Engineer: Which surface of the target, a pyridoxamine 5'-phosphate oxidase family protein from Actinomycetota, does this minibinder cover?

The target sequence is MSTERFELPTWESLSLLRSRQVGRMCVVDHGFPVALPINYVVLAADDPCQVVVRTGPQTIVGRSEGPASLEVDHVDEVAREAWSVIVRGTLRHVTGAHGLPDPGPWLDGRHHWMVLTASAVSGRRFVGRPGTDVFSVEWQLKTS

The starting binder is MLIARARRDLRDPRFYIVDVFIRDGDDNYYLERYFARKSLPLGDIIQRAVNVVKFYAKKFELEGTLGVYLH

Backbone model:
């Protein structure tokens, strides 16, 4: 039995990203990569994809302007599937949150608003193969 | 290789899941997914998958040959 990995098209990666509310913001803290759970909301525009978060000003994320990524995933043990979406980009503090949608952080005191502006969005799906295949249709590419 | 592969939906036994993707060596690049009711004639289910594969082959201007495999 094996698990297959599929790279997802950008449109589906964005759809999956919009379907969840909590991810892991990945930042560099004193030279080390750190991943921290955070509530997020995706702005309506897709070009560029932008993600709004709220955090505390003294948190690792709150102090981490510059390169960052957000990872969001879901595991469906019944369907034996999983997916993971990564938004890579630049994290910047926003003063005055006028007009921004509220990511609704679960913790109080999260009044430090930040936006991750994507330079890349990628997604992948993992599918278990426990002998459930029924048929396949294949177009065998001409190799030269 | 361009593939449409039907598998049983473990979450909903009324359906097959058809995954449509390009395989390039060890890499798979997903194109789309759709659901097909098991109650439909299998020939019709296969023909839809054939049509989808031909659509993508034409869209991407891919020369090749068609194969249909039962598992």
């Amino acid at each position: 039995m094996s698990t297959e990995r599929f790279e997802l098209p950008t449109w589906e990666s964005l759809s999956l990203l919009r379907s969840r509310q909590v991810g892991r913001m990945c930042v560099v803290d004193h030279g080390f990569p750190v991943a921290l759970p955070i509530n997020y909301v995706v702005l309506a525009a897709d070009d560029p994809c932008q993600v709004v978060v709220r955090t505390g000003p003294q948190t690792i994320v709150g102090r981490s302007e510059g390169p960052a990524s957000l990872e969001v995933d879901h595991v469906d043990e019944v369907a034996r599937e999983a997916w993971s979406v990564i938004v890579r980009g630049t994290l910047r503090h926003v003063t005055g949150a006028h007009g921004l949608p509220d990511p609704g952080p679960w913790l109080d005191g999260r009044h430090h608003w930040m936006v991750l502006t994507a330079s890349a969005v990628s997604g992948r799906r993992f599918v278990g193969r426990p002998g459930t295949d029924v048929f396949s249709v294949e177009w065998q590419l001409k190799t030269s | 290789m361009l593939i449409a592969r039907a598998r049983r939906d473990l979450r909903d036994p009324r359906f097959y899941i058809v995954d449509v993707f390009i395989r390039d060596g060890d890499d798979n690049y997903y194109l789309e997914r759709y659901f097909a009711r098991k109650s439909l004639p299998l020939g019709d289910i296969i023909q839809r998958a054939v049509n989808v594969v031909k659509f993508y082959a034409k869209k991407f201007e891919l020369e090749g040959t068609l194969g249909v495999y039962l598992h």

Analyst: Mainly two strands, one near each end of the target chain. The binder pairs with both through backbone hydrogen bonds, lays its helix over target F135, V137 and W139, and reaches an acidic patch around target D76 and E81. All structures and outcomes here are computed, not measured.

Engineer: What about L2V/A6L/A57P/H71L? Binder L2 and A57 touch target W139, A6 lies against target F135, and H71 contacts target D133 through S136.

Analyst: Predicted binding is far weaker, and no reliable pose emerges. Proline may disrupt the helix, or leucine may crowd a site suited to alanine, but the edits cannot be separated. The starting design remains the parent sequence, which changes only when a candidate improves on it.

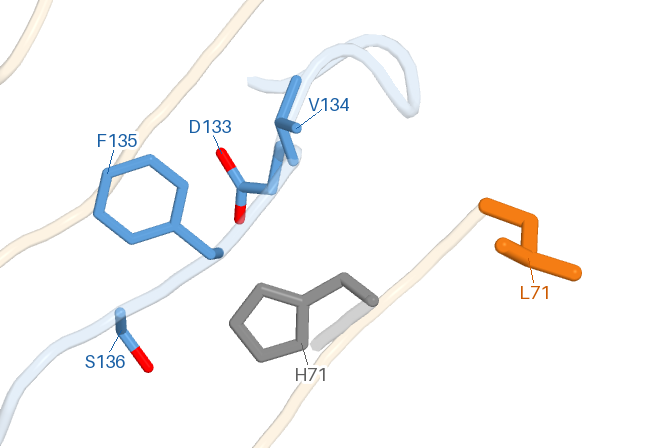
H71L laid onto the earlier pose near target D133 to S136, with the old side chain gray, the new one orange and target residues blue. Here and below, any dashes link polar atoms that lie close in one sampled model; the text counts only contacts that most of the models share.

Engineer: And F21Y/Y30L/T65E/G67N? Binder F21 touches target F6, and Y30 covers target F6, L8, P9 and R125. Binder T65 and G67 pair with the backbone of target Q140 and E138.

Analyst: The calculation disfavors it. The backbone bonds and the contact at binder position 21 survive, but L30 misses target P9 and R125. Losing the ring's broad coverage may contribute.

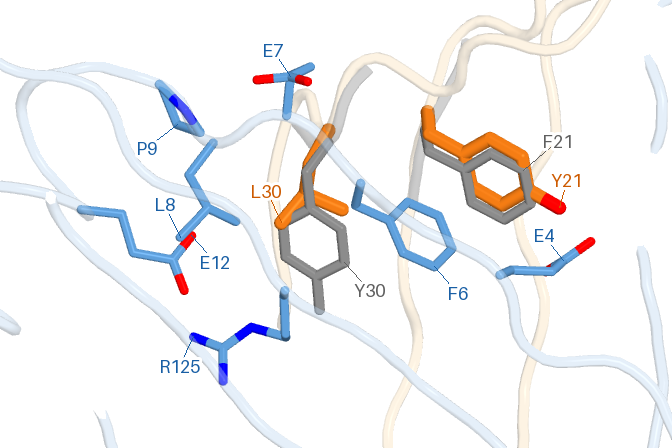
Y30L and F21Y with target F6, L8, P9 and R125.

Engineer: R5K/Y30V changes that tyrosine too. Binder R5 forms a salt bridge with target E4 and touches D133 and S136, close to the target's positive R129.

Analyst: Predicted binding is reduced. Binder K5 keeps the bridge but loses target D133, while V30 loses target R125. Either shorter side chain could be responsible.

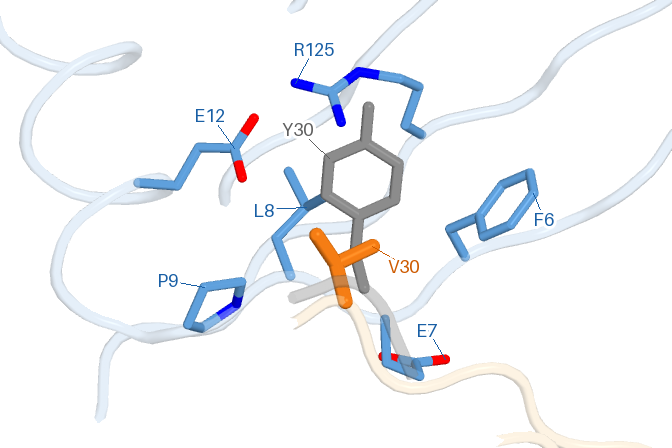
Y30V with target F6, L8, P9 and R125.

Engineer: How does F21M/H71Q fare? It replaces the strand phenylalanine on target F6 and the terminal histidine, which hydrogen-bonds to target V134 and S136.

Analyst: It is strongly disfavored. Binder M21 has no stable contact, Q71 loses target F135 and S136, and the binder's bridges from R5 and R7 disappear. Both rings may help seat the binder.

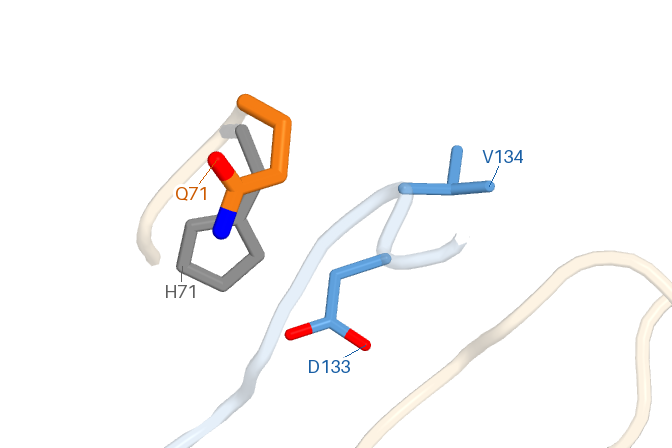
H71Q near target D133 and V134, with the old binder laid onto the new pose.

Engineer: What about R7K alone? Binder R7, in the first strand, bridges to target E81 and touches V127 and T132.

Analyst: Predicted binding is weaker. Lysine keeps the bridge and target T132 but loses V127. Charge alone seems insufficient, and arginine's broad, flat end may provide useful surface.

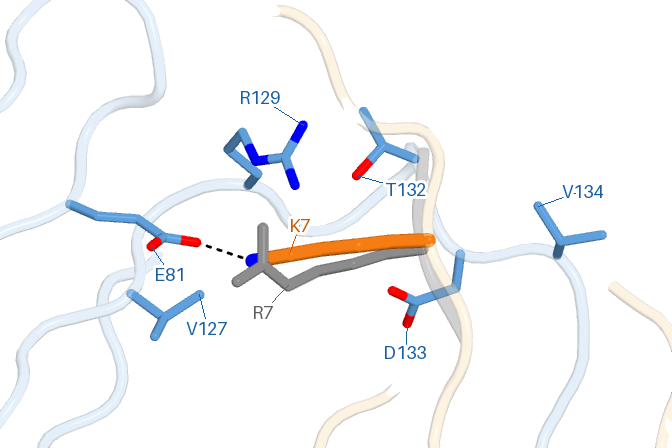
R7K with target E81, V127 and T132.

Engineer: Consider Y16L/F21Y/D26E/Y30P. Binder Y16 touches target V134, F21 and Y30 share target F6, and loop residue D26 has no lasting contact.

Analyst: This candidate is disfavored. Binder L16 and Y21 keep their contacts, and E26 grazes target R5. Binder P30 retains only target F6 and loses the backbone bond to E7. Proline lacks an amide hydrogen, so it probably interrupts the strand pairing.

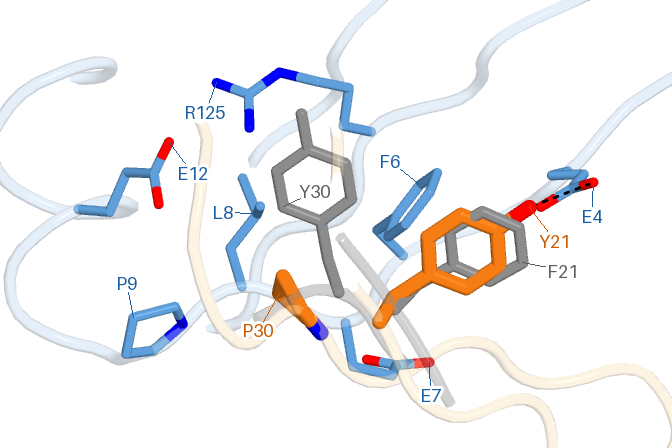
Y30P and F21Y with target F6, E7, L8 and P9.

Engineer: And R23M? Binder R23, in the second strand, forms a salt bridge with target E4.

Analyst: Predicted binding is reduced. Uncharged methionine only brushes that glutamate. As this is a lone edit, the lost bridge is the likely cause.

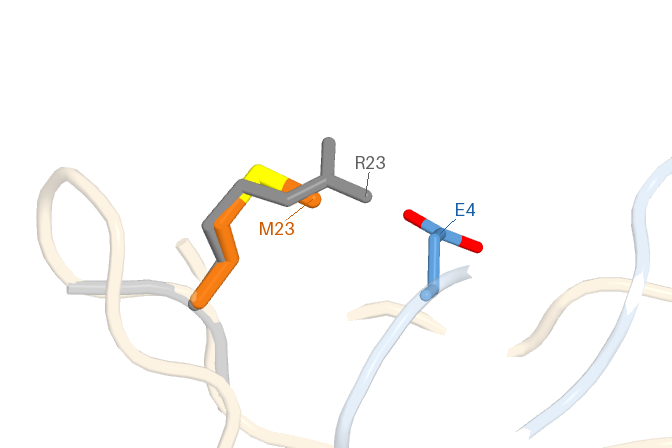
R23M with target E4.

Engineer: What of A4T/L10G/L31M/Y69F? Binder A4 and Y69 pair with the backbone of target V137 and S136. Loop residue L10 rests on target A79, R80 and T132, and L31 skims target P9 and W11.

Analyst: Predicted binding is much weaker. Binder T4, M31 and F69 keep their contacts, but G10 merely grazes target V78. Glycine removes packing and may loosen the loop, though the other edits could contribute.

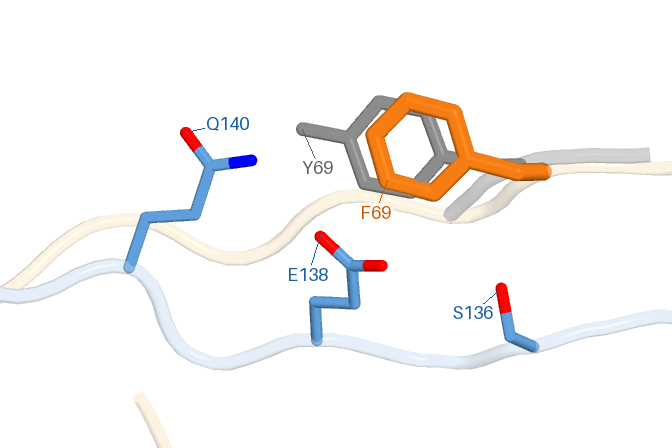
Y69F with target S136, E138 and Q140.

Engineer: R5M/A57M replaces the binder arginine between target E4 and R129, and the helix alanine on target W139. What follows?

Analyst: Predicted binding is essentially unchanged. Binder M5 touches only target S136, and M57 stays on W139. Relief from repulsion by target R129 may offset the lost bridge.

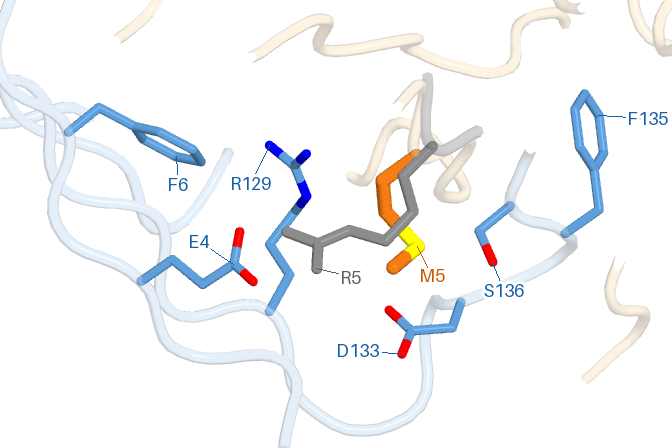
R5M with target E4, R129 and S136.

Engineer: What about Y30W? The binder's third-strand tyrosine covers target F6, L8, P9 and R125 and pairs with E7.

Analyst: The calculation favors it, and it becomes the parent sequence. Tryptophan keeps those contacts and adds a hydrogen bond to target E12. A large ring with a donor group seems to suit this mostly hydrophobic patch with its acidic edge.

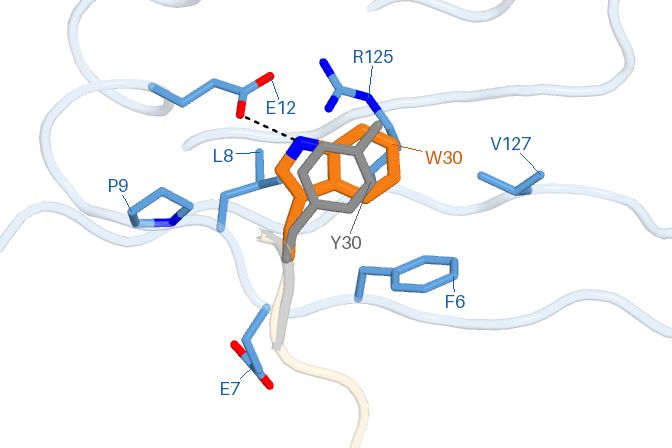
Y30W with target F6, L8, P9, E12 and R125.

Engineer: And L42F, where the binder's helix meets target F135?

Analyst: Predicted binding stays about level. Phenylalanine also reaches target V134, to no evident benefit. Leucine may already cover the site adequately.

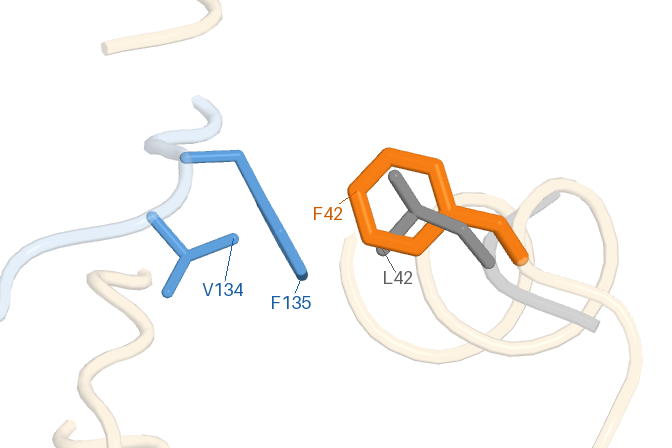
L42F with target V134 and F135.

Engineer: How about R7W/E63D? Binder R7 bridges to target E81 and touches T132. Loop residue E63 makes a backbone bond and a salt bridge with target K142.

Analyst: Predicted binding is weaker. Binder D63 keeps both links, while W7 lies against target R129 and D133 and gives up the bridge. That leaves target E81 short of a partner, a possible cost, although neither edit is isolated.

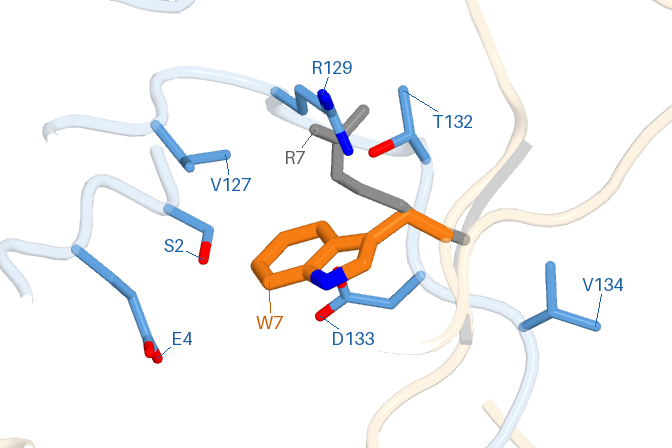
R7W with target R129, T132 and D133.

Engineer: Take R11K/N28Y. Binder loop residue R11 bridges to target D76 and touches V78. Strand residue N28 hydrogen-bonds to the backbone of target R5 and E7 and touches F6.

Analyst: It is disfavored. Binder K11 keeps its bridge, but Y28 loses the bond to target R5, and the bridge from binder R23 to target E4 goes too. Asparagine's small amide may fit this strand edge better than a bulky ring.

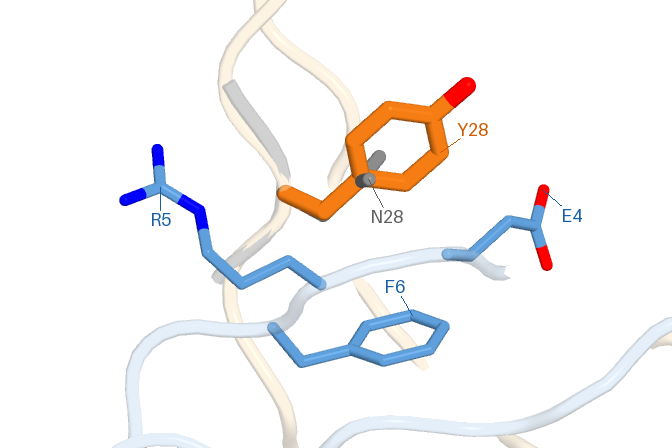
N28Y with target E4, R5 and F6.

Engineer: And R5A/G67L? Binder R5 sits among target E4, R129, D133 and S136, while G67 pairs with target E138.

Analyst: There is no clear change in predicted binding. Binder A5 makes only glancing contact, L67 adds target Q140, and binder D19 now bridges to target R129. The arginine again looks dispensable.

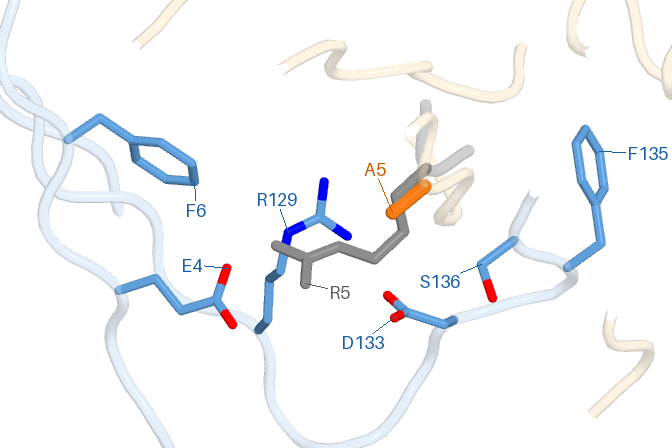
R5A with target E4, R129, D133 and S136.

Engineer: What does T65V do? This fourth-strand binder residue pairs with target Q140.

Analyst: The calculation has no real preference. Valine keeps the backbone bond, which presumably needs no side-chain hydroxyl.

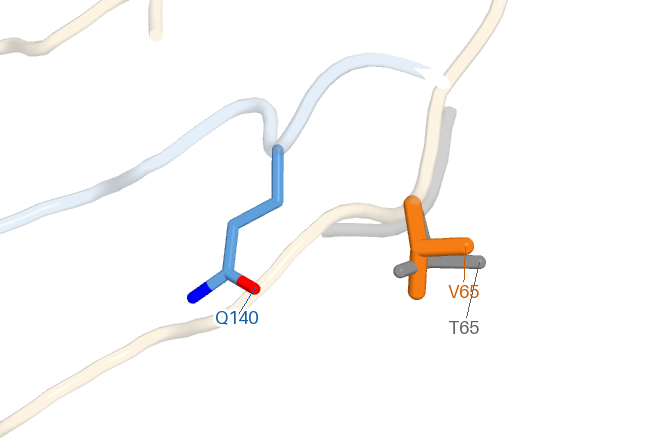
T65V with target Q140.

Engineer: And E63R/G64K? Binder E63 holds target K142, while G64 only skirts target W139 through K142.

Analyst: Predicted binding is about the same. Binder R63 loses the bridge and backbone bond, while K64 settles against target L141 and K142. The new contacts may compensate, or this edge may matter little.

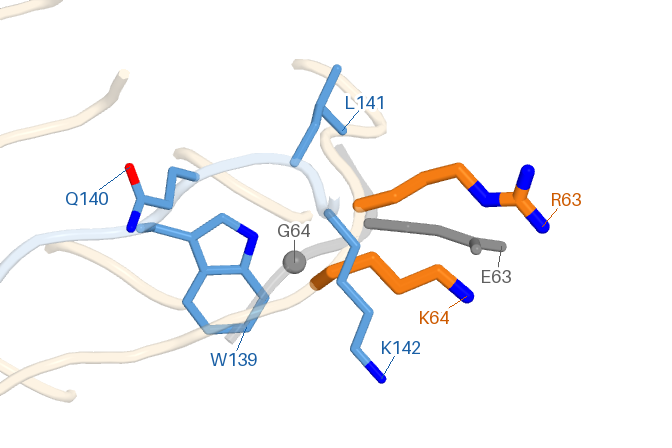
G64K and E63R with target W139 to K142.

Engineer: What about A57V, in the binder's helix against target W139?

Analyst: Predicted binding hardly shifts. Valine touches the tryptophan, but binder L2 and V53 no longer do, so the extra bulk seems just to redistribute contact.

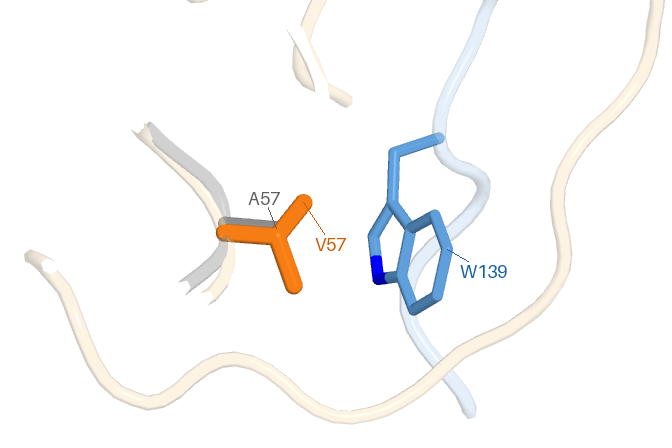
A57V with target W139.

Engineer: Consider R5S/R7W. These first-strand binder arginines bridge to target E4 and E81 respectively, and R5 also crowds target R129.

Analyst: Predicted binding is improved, making this the parent sequence. Binder S5 hydrogen-bonds to target D133, W7 lies against target R129, T132 and D133, and binder D19 bridges to R129. Since R7W was disfavored alongside E63D, context appears to matter. A small, neutral residue at position 5 may let target R129 settle against the ring.

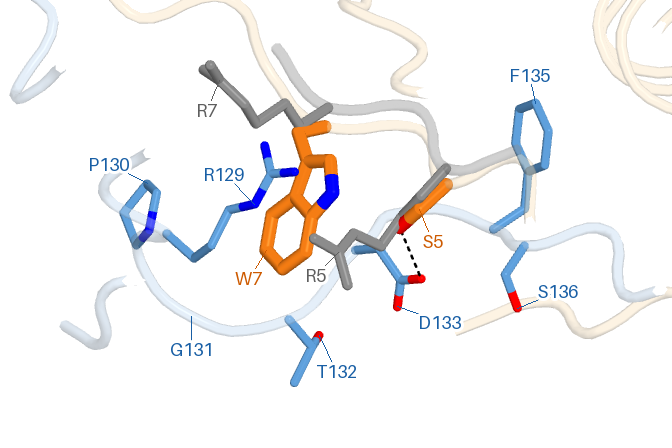
R7W and R5S with target R129, T132 and D133.

Engineer: And I17K/A49S/K54L/L66K? Binder I17, in the second strand, has no stable contact. In the helix, A49 touches target F135 and V137, and K54 grazes W139. Strand residue L66 touches target V137 and W139.

Analyst: Predicted binding is stronger, and all four edits carry forward. Binder K17 bridges to target E81, despite the nearby R129, and L54 rests on target W139. Binder S49 and K66 lose target V137 but keep F135 and W139 respectively. Replacing the bridge lost with R7 and adding hydrophobic cover on the tryptophan are plausible gains, though no edit can be credited alone.

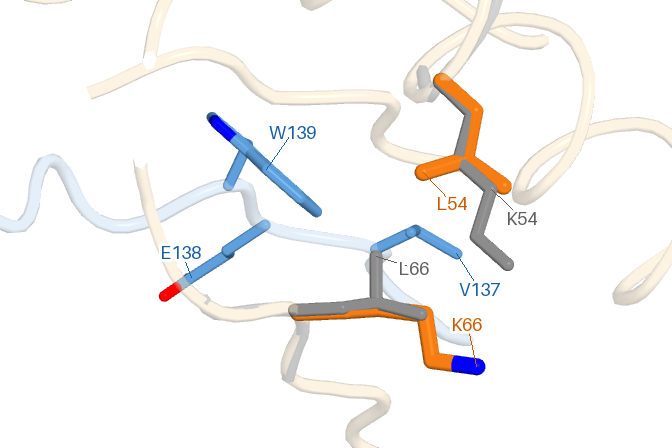
L66K and K54L with target V137, E138 and W139.

Engineer: Which design is best overall?

Analyst: That candidate, which carries R5S/R7W/I17K/Y30W/A49S/K54L/L66K. Its modelled interface is confident, and predicted binding is far stronger than at the start.

Its sequence is MLIASAWRDLRDPRFYKVDVFIRDGDDNYWLERYFARKSLPLGDIIQRSVNVVLFYAKKFELEGTKGVYLH

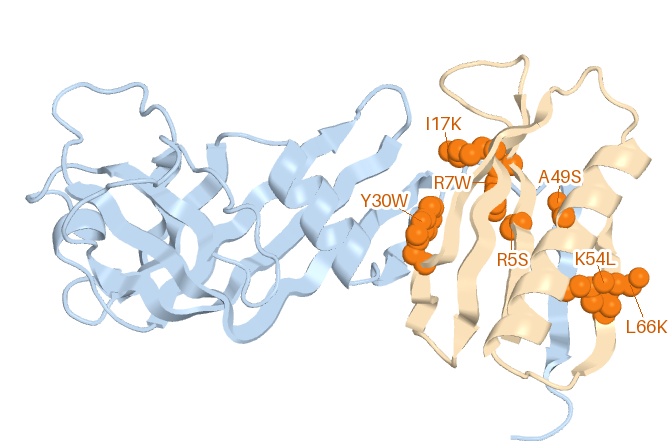
The final complex, target pale blue and binder pale orange, with side chains that differ from the start as orange spheres.

Engineer: So what does this target want from a binder?

Analyst: The predictions favor intact backbone pairing with target E7 and V134 through Q140, with hydrophobic helix residues over target F135, V137 and W139. They favor a large aromatic at binder position 30, over target F6, L8 and P9, and arginine at 23 for target E4. Less certainly, because the edits came in groups, they favor tryptophan at binder position 7 with serine at 5, and lysine at 17 for target E81. The same caution applies to keeping binder L10 on its loop patch, F21 on target F6, and the hydrogen-bonding N28 and H71.

Extra bulk at binder positions 42 and 57 brings no predicted gain, and 63 to 65 appear tolerant. The changes to avoid are proline in the paired strands or helix, smaller aliphatic residues at 30, removing the charge at 23, and assuming that lysine can stand in for arginine.